Q: The target is the ribonuclease P protein component from Nitrosomonadaceae: MRFLSKYHRLHNAEDFSSVLRFRCSNNGEFFRIFARPNNLAYSRLGFIVAVKVERLAVNRNRVKRLLRELFRAKHQQLSGLDFVVRLQRGFSFEDSPRARAEADILITQLLRCRD

The starting design is a 73-residue minibinder: DKKDNTVYIDFYDDDDDDENPSLELEVNLDEADDEEKVLESVAAQTPKKLSEKQLKSIIELLKVIKEEEEEDQ

Predicted structure:
């Protein structure tokens, strides 16, 4: 499986702020996801988590990989949008399929942010 | 040192490989109004020099995150 390229990540604080200030977002159990139109032929992904939600780097990296794999799988559908994902609740490896399903639903609903 | 209102932000213009992951900044949202503290904190986490524009953008981002977190409550 090909890893997500650097083009698919938000690169600086200005881009993060731009997405958050657009105020198009959805909440779930594990994630709050924000989206905003970009002027690119692809999507980009940023990640934020509070220390109190997930203190361990290995777990944060597992969440980031889960999200990158989901975004790569949906690449064509998500083009033209920047996303910021905020982890609201840590989850075990056993809960990862449920968390991935939630993120999938939230991201699909956020396609409205293009309109 | 209390970290009740600290976040990790995963950004930075790096290649995505196993040996050189994206820069993850640990920043305290309560210190967002103190530019000197934010500068000290970020400088301690990366050897790269930040431009004044980059620093101001990080400060703005922290304020936006704090504002968004308050709206969740």
């Amino acid at each position: 499986m090909r890893f997500l390229s650097k083009y698919h990540r938000l690169h600086n604080a200005e881009d993060f702020s731009s997405v958050l200030r657009f105020r198009c977002s959805n909440n779930g159990e594990f994630f709050r996801i924000f989206a905003r139109p970009n002027n690119l032929a692809y999507s980009r992904l940023g990640f934020i988590v509070a220390v109190k939600v997930e203190r361990l780097a290995v777990n944060r990296n597992r969440v980031k990989r889960l999200l990158r794999e989901l975004f790569r799988a949906k690449h064509q559908q998500l083009s033209g949008l920047d996303f910021v994902v905020r982890l609201q609740r840590g989850f075990s490896f056993e809960d990862s399929p449920r968390a991935r399903a939630e993120a999938d639903i939230l991201i699909t609903q956020l396609l409205r942010c293009r309109d | 040192d209390k970290k009740d209102n600290t976040v990790y932000i995963d950004f930075y213009d790096d290649d995505d490989d196993d040996e050189n992951p994206s820069l993850e900044l640990e920043v305290n949202l309560d210190e967002a109004d103190d530019e000197e503290k934010v500068l000290e904190s970020v400088a301690a986490q990366t050897p790269k020099k930040l431009s004044e524009k980059q620093l101001k953008s990080i400060i703005e981002l922290l304020k936006v995150i704090k504002e968004e977190e308050e709206e969740d409550q």

How does it sit on the target?

A: The binder's first strand pairs with a target strand, T6, Y8 and D10 making backbone hydrogen bonds to target V51, V49 and F47. Binder I9 rests against target F16 and I48. The binder's second helix lays I58, L61, V64 and I65 over target A13, F16, L20 and I48, and acidic side chains meet the target's arginines and lysine around this patch. These structures and all the binding effects that follow may be plausible, but they are computed, not measured.

Q: What happens when the binder gets D16N/S57G/E60K?

A: Computed binding stays about level, so the starting design is kept. In the helix, K60 loses the glutamate's salt bridge to target R21, while G57 remains marginal. Loop residue N16 gains a backbone hydrogen bond to target R9, which may offset the loss.

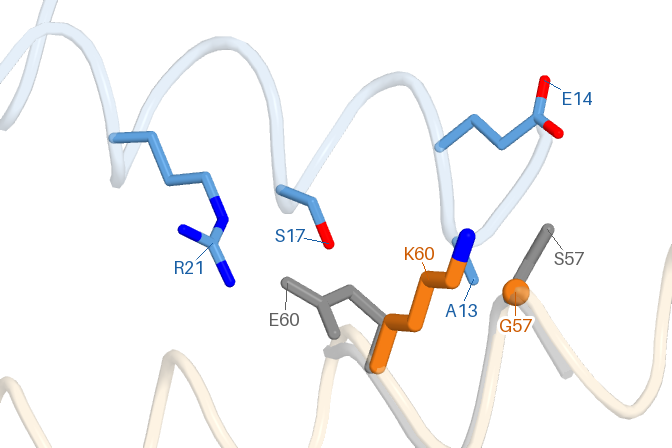
S57G and E60K near target A13, E14, S17 and R21, with old side chains gray, new ones orange and target residues blue. Dashes in these pictures mark polar contacts in a single prediction; the text goes by what most predictions agree on, which may be fewer bonds.

Q: And K3I/V7I/E26D/L61I?

A: The modelled interaction gets weaker. Binder I7 still meets target A50, and I61 keeps the leucine's partners and adds target L20. However, binder positions 3 and 26 stop grazing target V51, and Y8 comes off it too. Binder E24 also loses its salt bridge to target K64. No single mutation can be blamed.

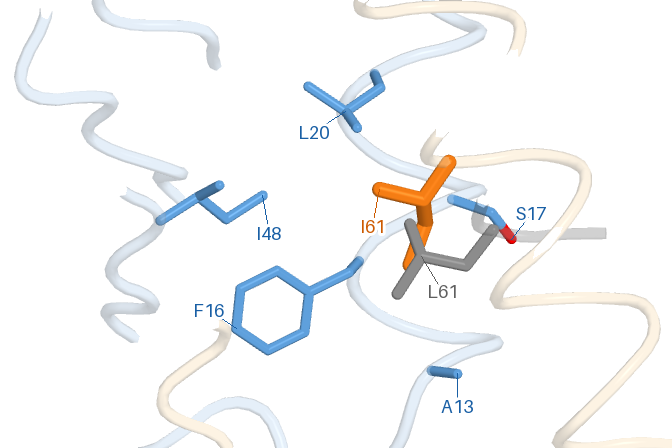
L61I beside target A13, F16, S17, L20 and I48.

Q: How does F11Y/E26D/I58L/L61F fare?

A: Computed binding goes down, and the candidate has no reliable placement. The original F11, I58 and L61 cover the area around target A13 and F16, so reshaping them together may spoil the fit.

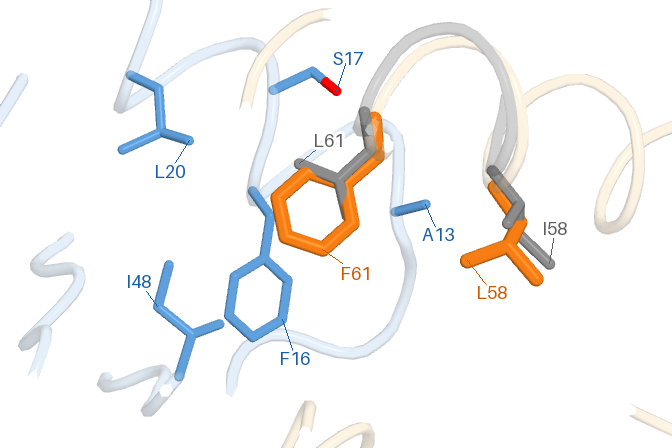
L61F and I58L with target A13, F16, S17, L20 and I48.

Q: What about I9T/E24D/L61F?

A: This set is predicted to destabilize the complex. The small, polar T9 hydrogen-bonds to the backbone of target F47 but gives up isoleucine's packing against target F16 and I48. Binder D24 keeps the salt bridges to target R60 and K64, and F61 reaches target L20 and I48. Lost nonpolar contact at position 9 is a plausible cause, though it is not isolated here.

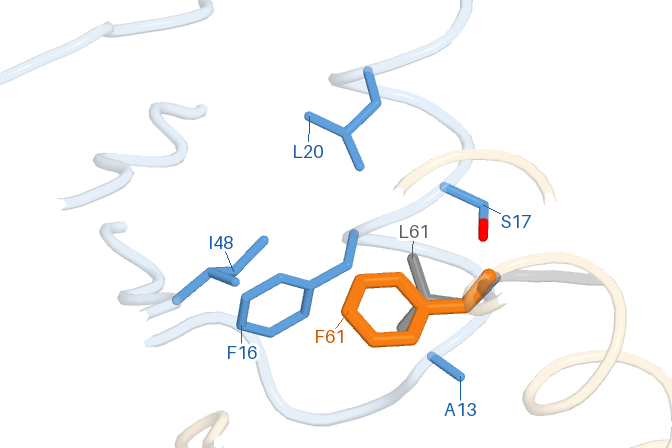
L61F among target A13, F16, S17, L20 and I48.

Q: What does E24W/L61Q/V64Q/E71Y do?

A: The modelled interface deteriorates sharply, leaving no trustworthy pose. The mutations remove acids that pair with target R60, K64 and R23, and put polar glutamines where the helix covers target F16 and L20. Either change could contribute.

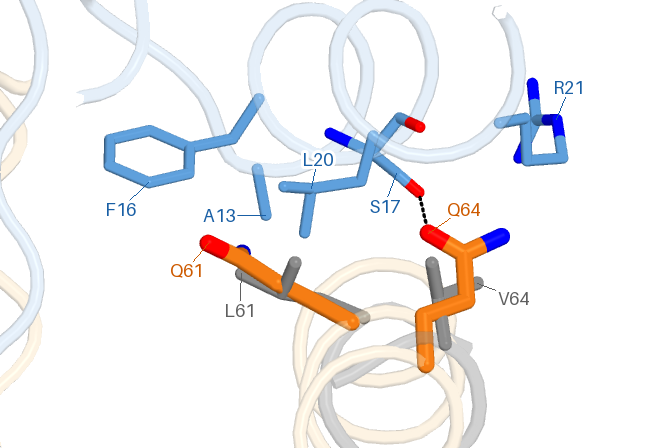
L61Q and V64Q with target A13, F16, S17, L20 and R21.

Q: And K3V/T6Y/D15E?

A: Predicted binding is essentially unchanged. Binder Y6 holds target V51 much as threonine does, probably because backbone pairing tolerates different side chains here. Loop positions 3 and 15 lose only glancing contacts.

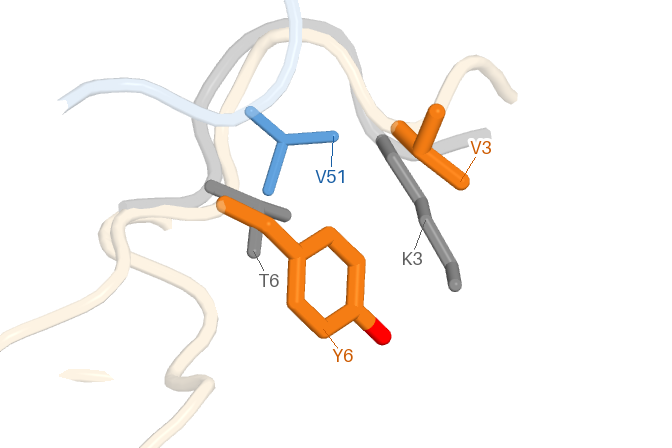
T6Y and K3V near target V51.

Q: What does D16P do alone?

A: The modelled interaction holds steady. This loop residue goes from brushing target L4 and R9 to brushing target K6, which suggests it contributes little either way.

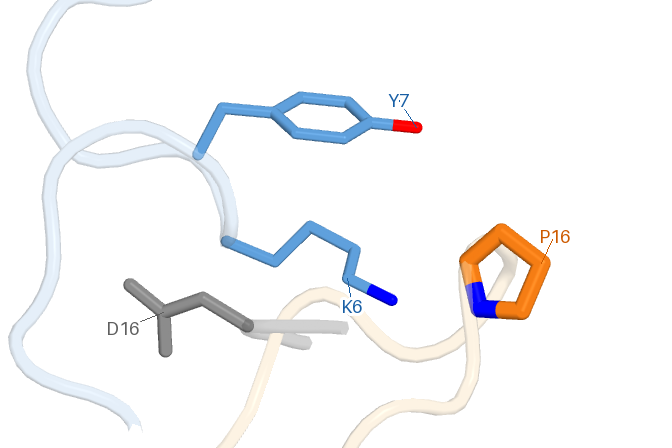
D16P near target K6 and Y7, with the old binder laid onto the new pose.

Q: And I9M?

A: Computed binding falls. Methionine keeps contact with target I48 but loses target F16, and the neighbouring binder D10 loses its packing against target F47 and its salt bridge to target R68. Branched isoleucine favors strands, and it probably fills this site better than the flexible methionine.

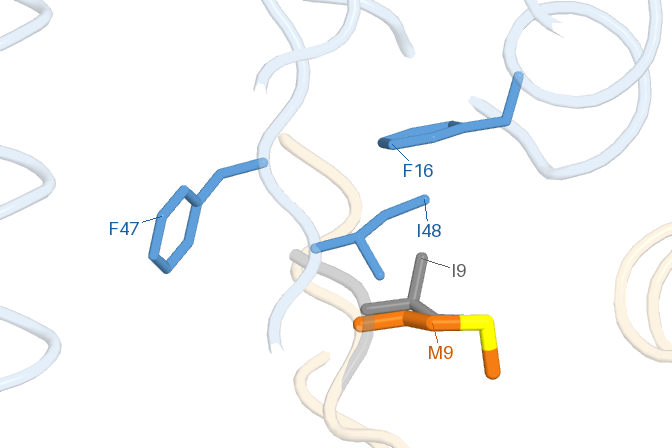
I9M beside target F16, F47 and I48.

Q: What comes of D4N?

A: There is no clear shift in predicted binding. The loop aspartate only skims target K52, whereas asparagine hydrogen-bonds to target R55. Meanwhile binder D10 stops packing against target F47, so the new bond brings no evident net gain.

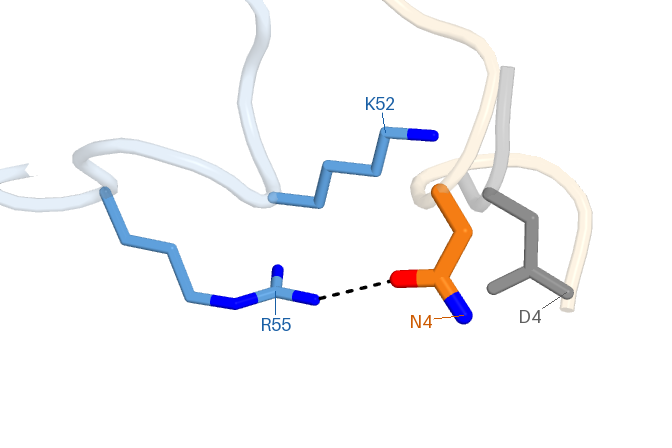
D4N with target K52 and R55.

Q: What about the charge reversal E68R?

A: Computed binding is about the same, and the starting design remains the best design so far. This helix position loses salt bridges to target R32 and R86 and brings a positive charge near target R23. Yet arginine packs against target R23 and F34 and hydrogen-bonds to the backbone of target L20, which may compensate.

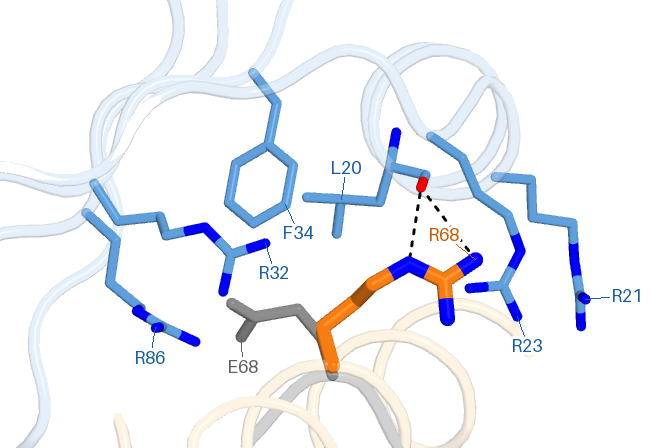
E68R among target L20, R21, R23, R32, F34 and R86.

Q: How does D4E/T6N/E68L fare?

A: The modelled interface improves, making this the best design so far. Binder L68 trades the glutamate's salt bridges for nonpolar contact with target L20 while staying against target F34, surroundings that suit leucine. The longer E4 forms a salt bridge with target R55, and N6 keeps the pairing with target V51. The credit cannot be divided among them.

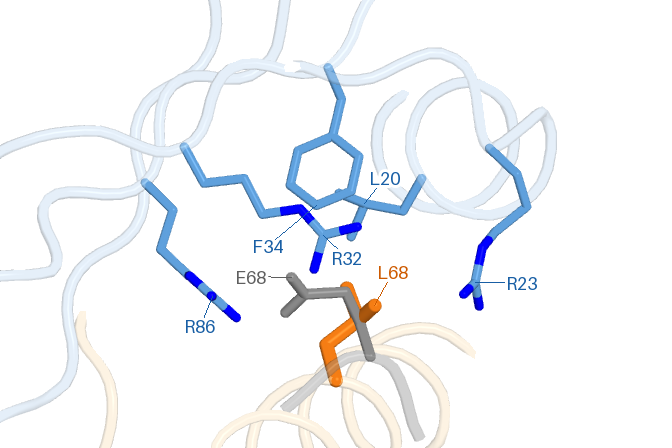
E68L among target L20, R23, R32, F34 and R86.

Q: On that background, what does Y8F/F11M/Y12D/V64I do?

A: It is predicted to stabilize the complex, and all four mutations carry forward. In the loop, D12 gives up tyrosine's packing against target K6 and H11 and its backbone bond to target L10, but forms salt bridges with target R9 and R68. Binder M11 adds target A13 to its contacts, and I64 adds target S17. Binder F8 loses a hydrogen bond to target R60 but keeps its packing and strand pairing. Charge matching and closer packing may both help.

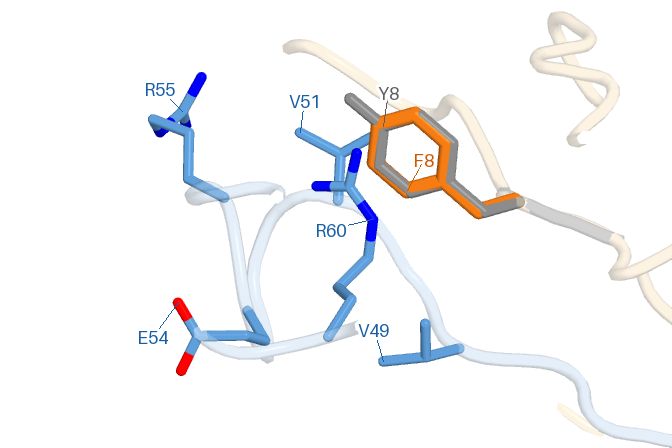
Y8F with target V49, V51, E54, R55 and R60.

Q: And I9L/D12L/I64G?

A: The modelled interaction gets much weaker. Binder L9 loses target F16, L12 cannot make the aspartate's salt bridges, and G64 has no side chain to cover target S17, L20 and R21. Glycine may also loosen the helix, where binder E60 loses its salt bridge to target R21.

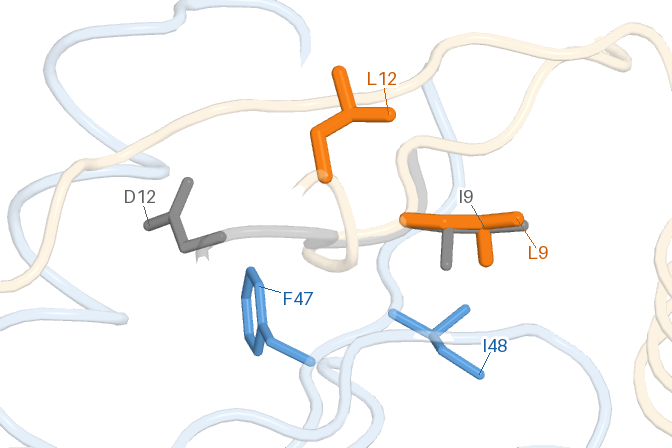
D12L and I9L with target F47 and I48, the old binder laid onto the new pose.

Q: What happens with K3R?

A: Computed binding goes up, and this becomes the best design so far. The loop lysine has no lasting contact, while arginine lies against target V51. Both are positive, so reach and shape are likelier explanations than charge. That fits the shorter isoleucine and valine, which make no steady contact from this position.

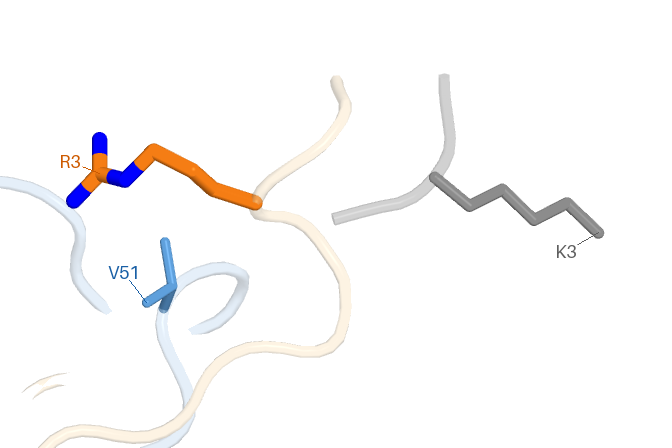
K3R beside target V51, with the old binder laid onto the new pose.

Q: What about I9Q/D15S/K53D/E69K?

A: Computed binding drops steeply, and the binder cannot be placed with confidence. Binder Q9 puts an amide at the position facing target F16 and I48, K69 replaces an acid paired with target R86, and D53 could repel target E14. Position 15 has no steady contact to lose. Any of the other three might be responsible.

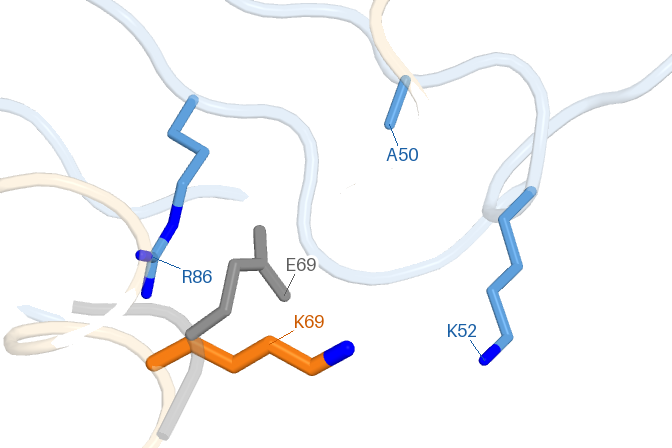
E69K with target A50, K52 and R86.

Q: And D15L/E26M/L61Y/L68E?

A: This candidate is predicted to destabilize the complex greatly, and no dependable pose emerges. Tyrosine may be too bulky and polar where L61 meets target A13 and F16. The set also removes the leucine against target L20 and F34 and the glutamate against target V51. Since the starting design accommodates E68, that reversion alone seems an unlikely explanation.

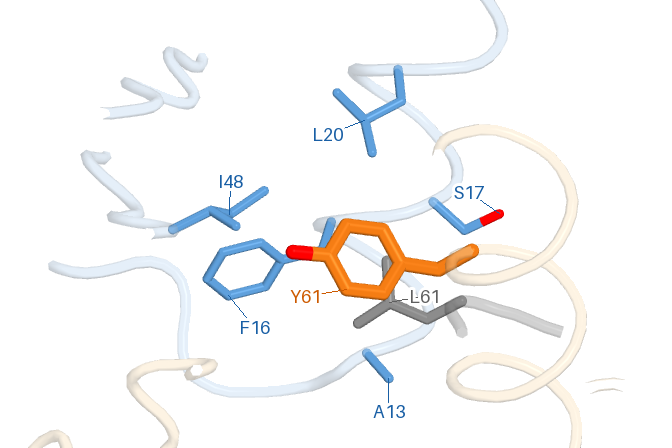
L61Y beside target A13, F16, S17, L20 and I48.

Q: Which design is best overall?

A: The one carrying K3R/D4E/T6N/Y8F/F11M/Y12D/V64I/E68L. Its modelled interaction is far stronger than the starting design's, and its interface is confidently predicted. Its sequence is: DKRENNVFIDMDDDDDDDENPSLELEVNLDEADDEEKVLESVAAQTPKKLSEKQLKSIIELLKIIKELEEEDQ

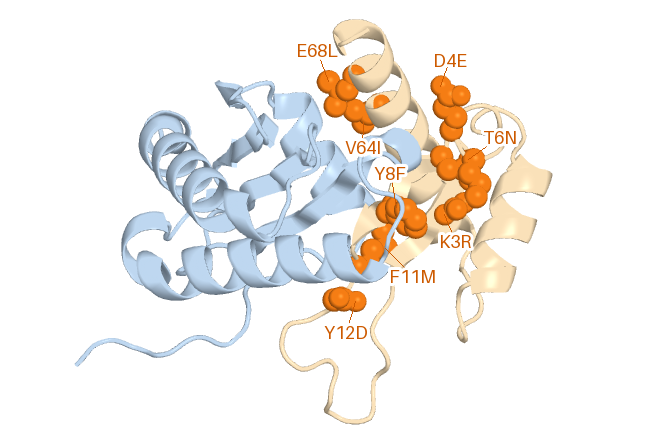
The whole final complex, with the target pale blue, the binder pale orange and side chains that differ from the start as orange spheres.

Q: What does this target want from a binder?

A: The predictions favor a strand whose positions 6, 8 and 10 pair with target V51, V49 and F47, with isoleucine at 9 against target F16 and I48. Beside it they favor an aliphatic helix face, I58, L61, I64, I65 and L68, covering target A13, F16, L20, F34 and I48. Arginine at binder position 3 adds contact with target V51.

Acids suit the basic rim: binder D10, D12 and E24 face target R60, K64 and R68, while binder E60, E69, E71 and D72 face target R21, R23, R32 and R86. Binder positions 6, 15 and 16 appear tolerant of change.

The predictions argue against losing the contact between binder I9 and target F16. They also disfavor glycine or glutamine at 64 and every replacement tried at 61, though those changes appear only alongside other mutations.